The target is the delta subunit of methyl-viologen-reducing hydrogenase from Desulfofervidus auxilii.

Target sequence: MKKLVIFFCQNLSYKKEEIFKVLDFPSEISIRLIPIPCSAEISVGLLLKILETDLDAIFILTCPETSCQSGEGSIRAKKRVEYTQEILEELGLGKDRLVMFEVDDSENLQQIGRNIKKKCLSIT

Starting binder: NNFSEAVEAILEFHEAFMGGYPEFFEKYDENSELVQALLEALGLTKEDFLAMRKDEKVFRSIYRRKLN

Computed backbone of the complex, before any changes:
Amino acid sequence: MKKLVIFFCQNLSYKKEEIFKVLDFPSEISIRLIPIPCSAEISVGLLLKILETDLDAIFILTCPETSCQSGEGSIRAKKRVEYTQEILEELGLGKDRLVMFEVDDSENLQQIGRNIKKKCLSIT
Amino acid sequence: NNFSEAVEAILEFHEAFMGGYPEFFEKYDENSELVQALLEALGLTKEDFLAMRKDEKVFRSIYRRKLN
């Protein structure tokens, strides 16, 4: 049983139920899908605190930099994710426990879902 | 749902910060299992919980200190 937290930016054109349906995860993957007003609201402290638990991975679905309605929100989120990934690597936990994706359209979201499933199967 | 009490507590606390402050403090009290897990995970006391319930500014200050 893999346990994932997936944050998604509410500025994406998808509601929670639509995202869940498109990602189409098997029952072996337990998911908490969390809407956020802007990906910039996710802090390094929050990410590290929840990764200290029995959670397998965090994924963040954000607007592309070119279409972020909050201006620099996705850029700030990307920097925080990269910094957090450096910390995870230094701790020996692996940076693949935290991954951010930019969502362009529904075809891209389907591909992101396949990528997430593949990464979950590779985490032991 | 198989997530640990600590994970659920931290996520509920985060959702309160994102706009669910009154709902969180209506749903839980200082004796709730989720709140007990939260206090332990963040190194907070029941007095801290009561202070956050009385004043949203205190809640936001504690959230930022612990999870920023």

All structures and binding changes described here were predicted by computation, and none was checked by experiment.

## Step 1: N2F, V7H, L42F

According to the structural model, N2F, V7H and L42F together sharply decreased binding. In the starting binder, N2 made a backbone hydrogen bond to target K3, V7 rested on target T53, and L42 lay against target K49. The variant could not be placed reliably, so no single mutation could be blamed, and the starting design remained the parent sequence.

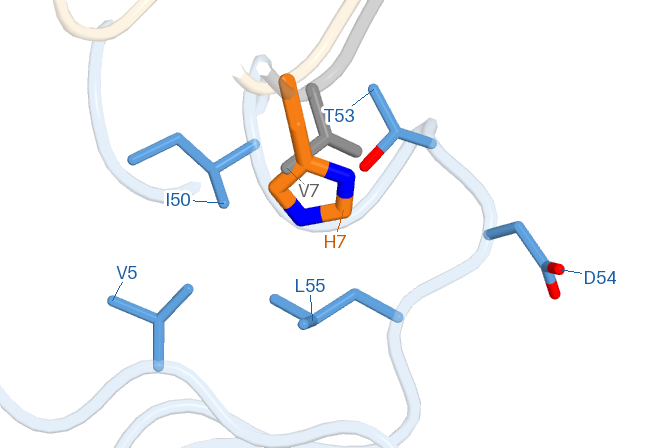
V7H near target I50, T53, D54 and L55, with the old side chain gray, the new one orange and target residues blue. Throughout, dashed lines are the polar contacts of just the one model drawn; only those that persist from model to model count as bonds in the text.

## Step 2: V7T

The modelled interface after V7T was plausibly as stable as before. Threonine, similar in size to valine, kept this helix 1 position against target T53, reached target L55, and added hydrogen bonds to target T53 and D54. Those bonds may only have repaid the cost of taking a hydroxyl out of water. Valine was retained.

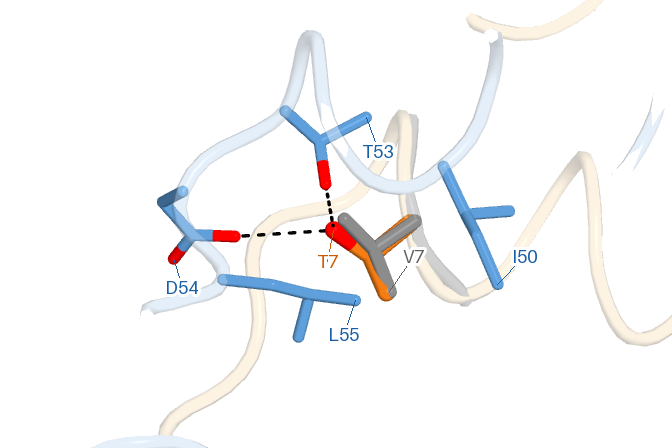
V7T with target I50, T53, D54 and L55.

## Step 3: F3T, V7Y, L67H

Against the parent sequence, predicted binding of the F3T, V7Y, L67H variant was judged far worse. Binder F3, in the N-terminal loop, had covered target K3, L4, S30, I31, R32 and L55, while binder L67 in helix 5 leaned on target L46 and K49. No dependable complex emerged. Lost hydrophobic contact or crowding by tyrosine could each have contributed.

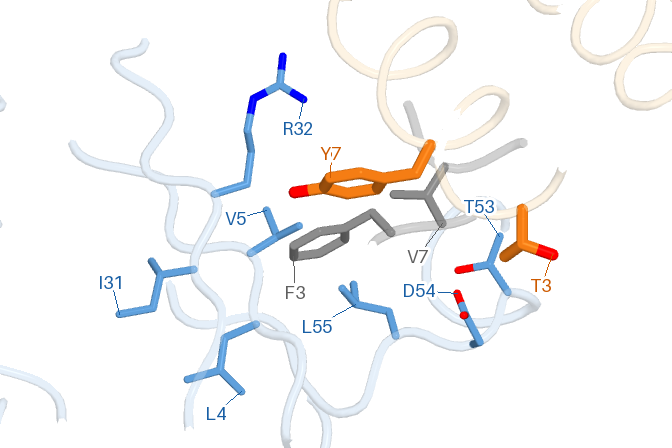
F3T and V7Y laid onto the earlier pose, near target L4, I31, R32, T53 and L55.

## Step 4: V7N, A41Y, L67K

In the model, V7N, A41Y and L67K greatly reduced binding. Polar side chains replaced the binder's nonpolar contacts with target T53, L46 and K49, and a bulky ring replaced a helix 3 alanine that had only grazed target K49. The new lysine may have been repelled by that target lysine, but there was no trustworthy arrangement to check.

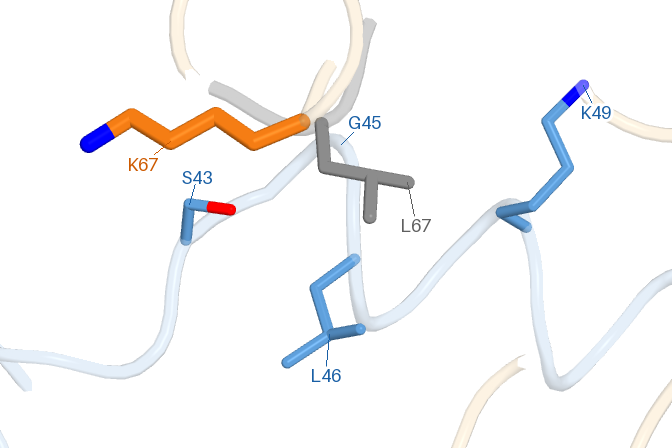
L67K laid onto the earlier pose, with target S43, G45, L46 and K49.

## Step 5: F3W, I10E, E15R

After F3W, I10E and E15R, the predicted interface was plausibly much less stable. Binder I10 had sat against target K49 and I50, and binder E15 had formed a salt bridge with target R32. The variant's placement was uncertain. Possible causes were a buried charge at binder position 10, arginine facing arginine at 15, and an oversized ring at 3.

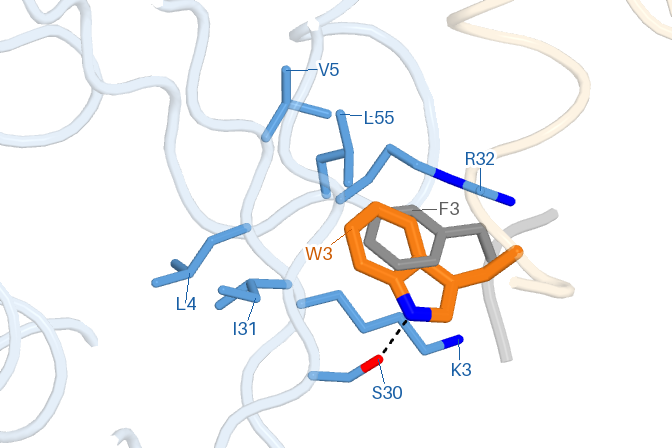
F3W among target K3, L4, S30, I31, R32 and L55.

## Step 6: H14F, P22K, E40K

The H14F, P22K, E40K variant was judged far better in predicted binding and became the parent sequence. In binder helix 1, H14 had contacted target L46. Phenylalanine kept that contact and also reached target F7 and I36, a hydrophobic patch that should suit a nonpolar ring better than a polar imidazole.

Binder positions 22 (helix 2) and 40 (helix 3) had no persistent target contact before or after. H14F therefore offered the most visible explanation, but it was never tested alone, so the gain belonged to all three mutations together.

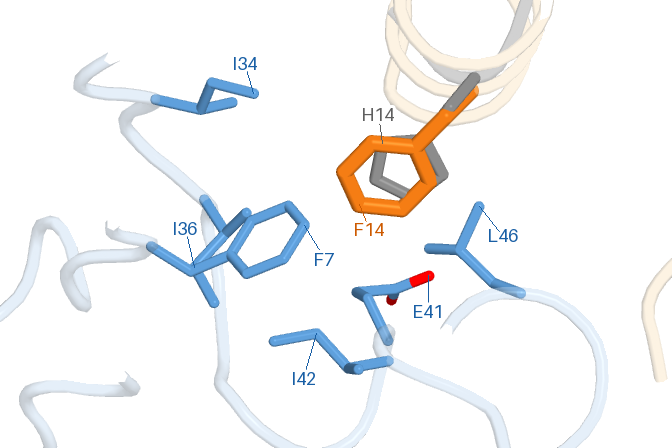
H14F with target F7, I34, I36, E41, I42 and L46.

## Step 7: L42S

The structural model indicated that L42S strongly decreased binding. This helix 3 leucine had rested on target K49, which the small, polar serine hardly reached. Binder I10 also lost its contact with target I50, suggesting that the leucine helped seat helix 1 as well as covering the lysine's hydrocarbon stem.

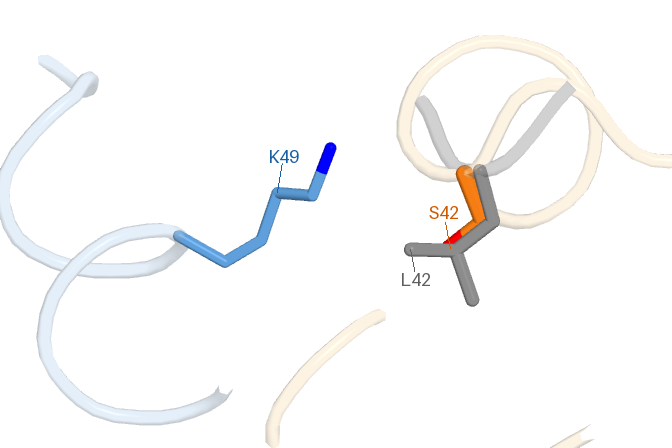
L42S beside target K49.

## Step 8: Y63F

With Y63F, the computed interface was plausibly less stable. The helix 5 tyrosine had only brushed target L46, and phenylalanine made no lasting target contact. Binder I10 again lost target I50, so the hydroxyl may have helped organize the binder itself.

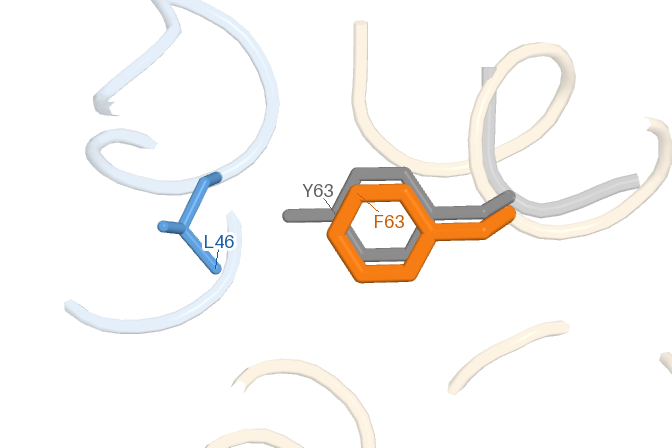
Y63F near target L46.

## Step 9: Y63E

Compared with the parent sequence, Y63E was judged far worse in predicted binding. No reliable bound position was found, which the tyrosine's marginal contact with target L46 hardly explained. Together with Y63F, this suggested a structural role for both the ring and its hydroxyl.

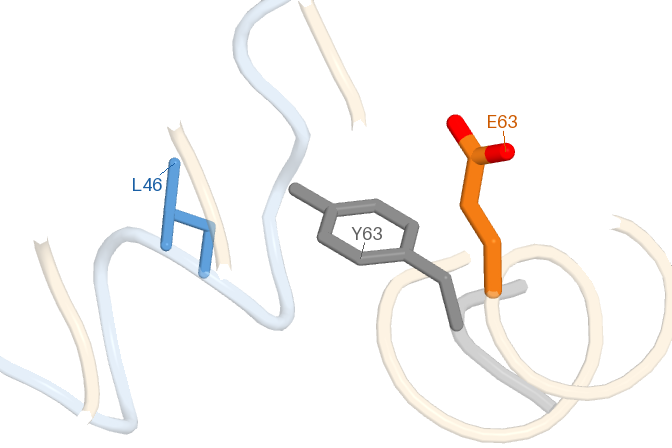
Y63E laid onto the earlier pose, near target L46.

## Step 10: L67A

According to the model, L67A decreased binding severely. Binder L67 had made a backbone hydrogen bond to target S43 and nestled against target L46 and K49, whereas the variant had no well-defined binding mode. Alanine offers the same backbone groups, so the missing hydrophobic bulk was the likely cause.

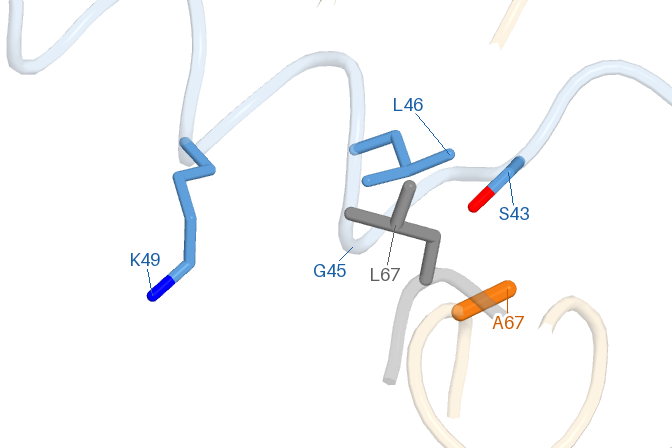
L67A with target S43, G45, L46 and K49.

## Step 11: S32E

The modelled interface after S32E was plausibly more stable, and the mutation joined the parent sequence. Neither serine nor glutamate at this helix 3 position consistently touched the target. Elsewhere, binder L11 gained a contact with target V5. The effect may have been indirect, but the contacts did not show how.

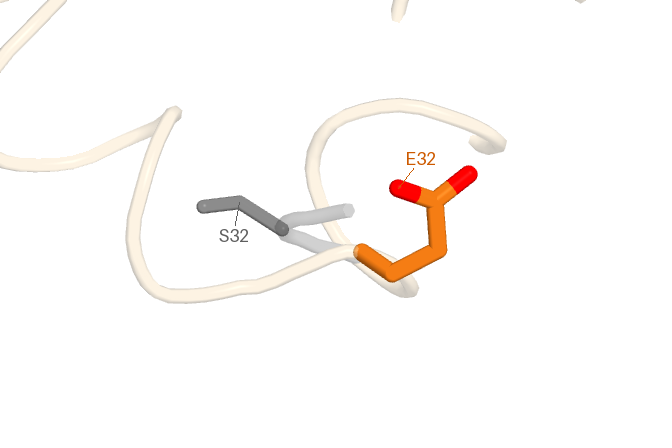
S32E, with no target residue close enough to draw.

## Step 12: N2E, L11F, E15K

Predicted binding of the N2E, L11F, E15K variant was rated far below that of the parent sequence. Binder N2 had hydrogen-bonded to target K3 and S30, binder L11 had fitted among target V5, R32, I34 and I50, and binder E15 had paired with target R32. No convincing complex resulted. Phenylalanine may have overfilled the leucine's site, and lysine may have repelled the arginine, but these effects were not separated.

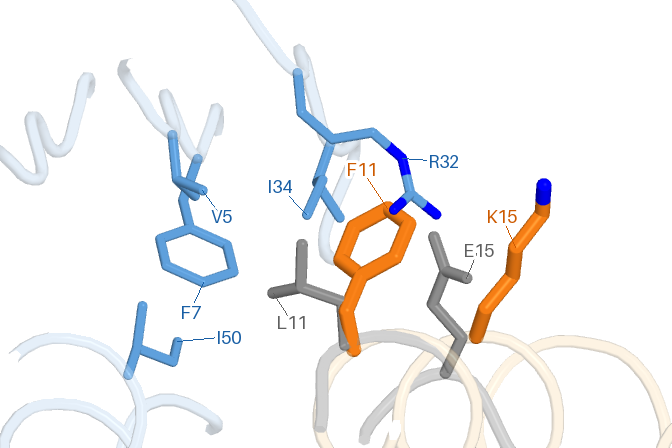
L11F and E15K laid onto the earlier pose, with target V5, F7, R32, I34 and I50.

## Step 13: E8D

In the structural model, E8D caused a large drop in binding. The helix 1 glutamate had formed a salt bridge with target R32, and the variant could not be positioned with any certainty. Aspartate keeps the charge but is shorter and less favorable in helices, which may have mattered in this particular sequence.

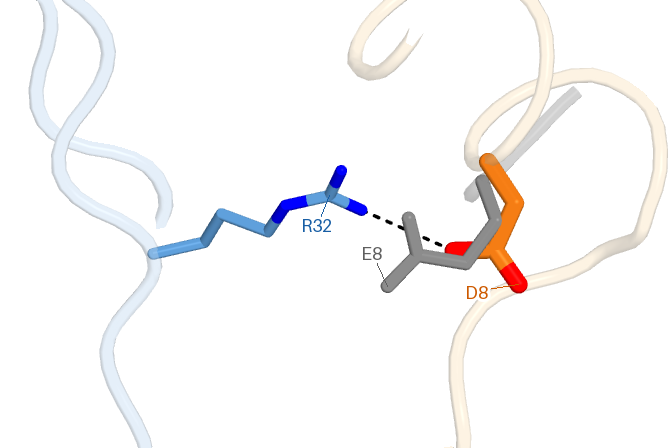
E8D beside target R32.

## Step 14: V7T

With V7T on the updated parent sequence, the predicted interface was plausibly about as stable as before. Threonine traded valine's packing against target T53 and L55 for hydrogen bonds to target T53 and D54, while binder F14 lost contact with target E41. Gains and losses apparently balanced, and valine stayed.

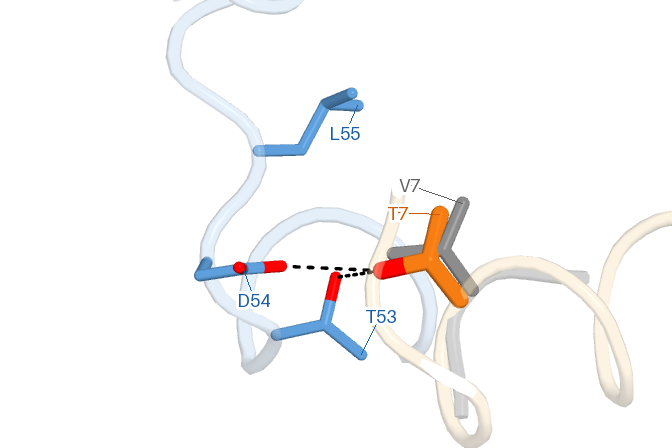
V7T with target T53, D54 and L55.

## Step 15: E8D, F17Y, E33D

The E8D, F17Y, E33D variant was judged roughly equivalent in predicted binding and was not carried forward. Binder D8 held the salt bridge to target R32, although binder E15 lost its own, and binder L11 gained target F7. Binder position 17 still only skimmed target E41, and position 33 still made no steady contact.

Aspartate could therefore reach the arginine, so length alone did not explain step 13. The accompanying mutations may have compensated, though their contacts gave no clear reason.

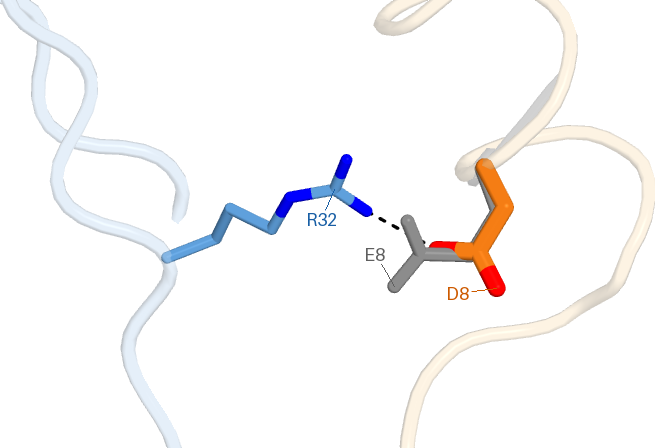
E8D with target R32.

## Step 16: A41P

The model predicted that A41P greatly decreased binding. The alanine had scarcely met target K49, yet the variant had no credible placement. Proline lacks the backbone NH needed for helical hydrogen bonding, so it probably distorted helix 3 next to binder L42.

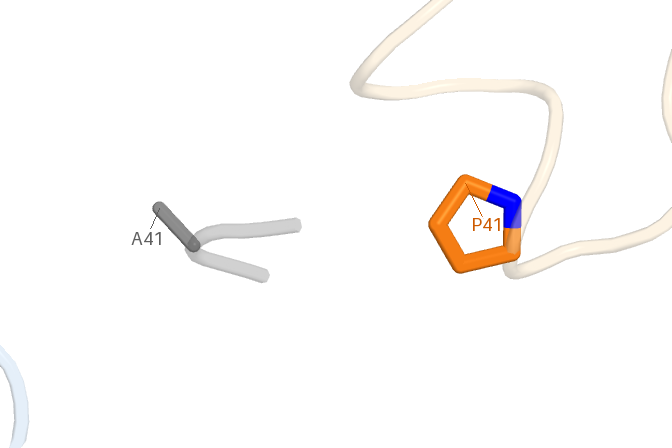
A41P laid onto the earlier pose, with no target residue close enough to draw.

## Step 17: K66V

After K66V, the computed interface was plausibly far less stable. The helix 5 lysine had no regular target contact, and valine only grazed target L46. Binder A41 gained a backbone hydrogen bond to target K49, but binder F14 lost target E41, and binder N68 lost its backbone hydrogen bond with target G45. Beta-branched valine may have unsettled the helix and shifted the binder's C-terminus.

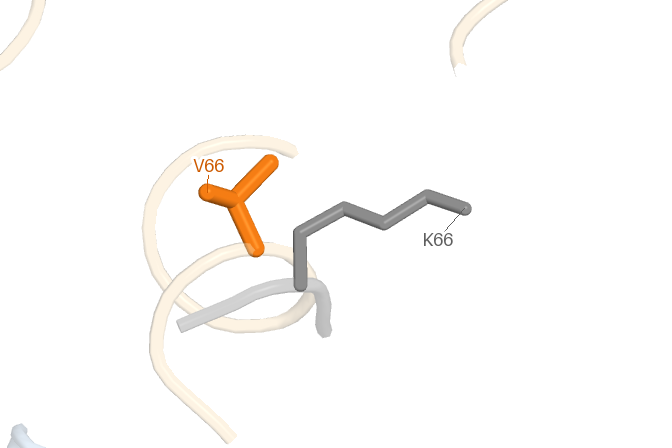
K66V, with the old binder laid onto the new pose and no target residue close enough to draw.

## The resulting design

The best design carried H14F, P22K, S32E and E40K. It had a confidently modelled interface and was predicted to bind far better than the start.

Final binder: NNFSEAVEAILEFFEAFMGGYKEFFEKYDENEELVQALLKALGLTKEDFLAMRKDEKVFRSIYRRKLN

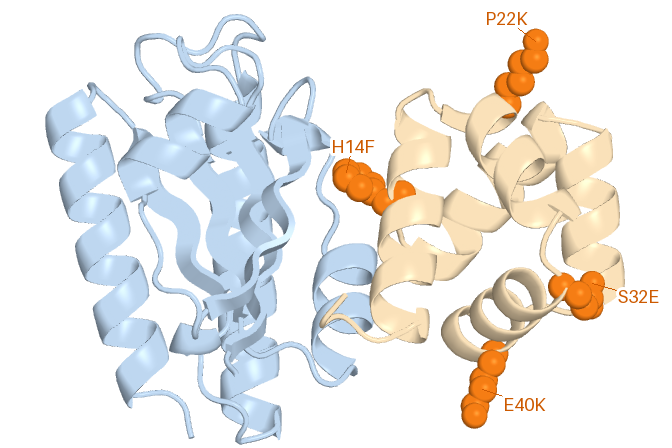
The whole final complex, with the target pale blue, the binder pale orange and side chains that differ from the start as orange spheres.

## What the predictions favored

The predictions favored a hydrophobic binder face built from F3, I10, L11 and F14, with F3 on the target's strands and F14 against target F7, I36 and L46. Evidence for these positions came from contacts and combined mutations. Single mutations supported leucine at binder positions 42 and 67, both against target K49. Binder position 7 accepted valine or threonine, with no clear gain from added hydrogen bonds.

Around that face, the preferred binder had E8 and E15 paired with target R32, and backbone hydrogen bonds from its L67 and N68 to target S43 and G45. Binder E32, Y63 and K66 were favored despite little or no direct contact. The predictions argued against shrinking binder L42 or L67, shortening E8 on its own, replacing Y63, or putting proline at 41 or valine at 66. More tentatively, they disfavored a positive charge at binder position 15, opposite target R32.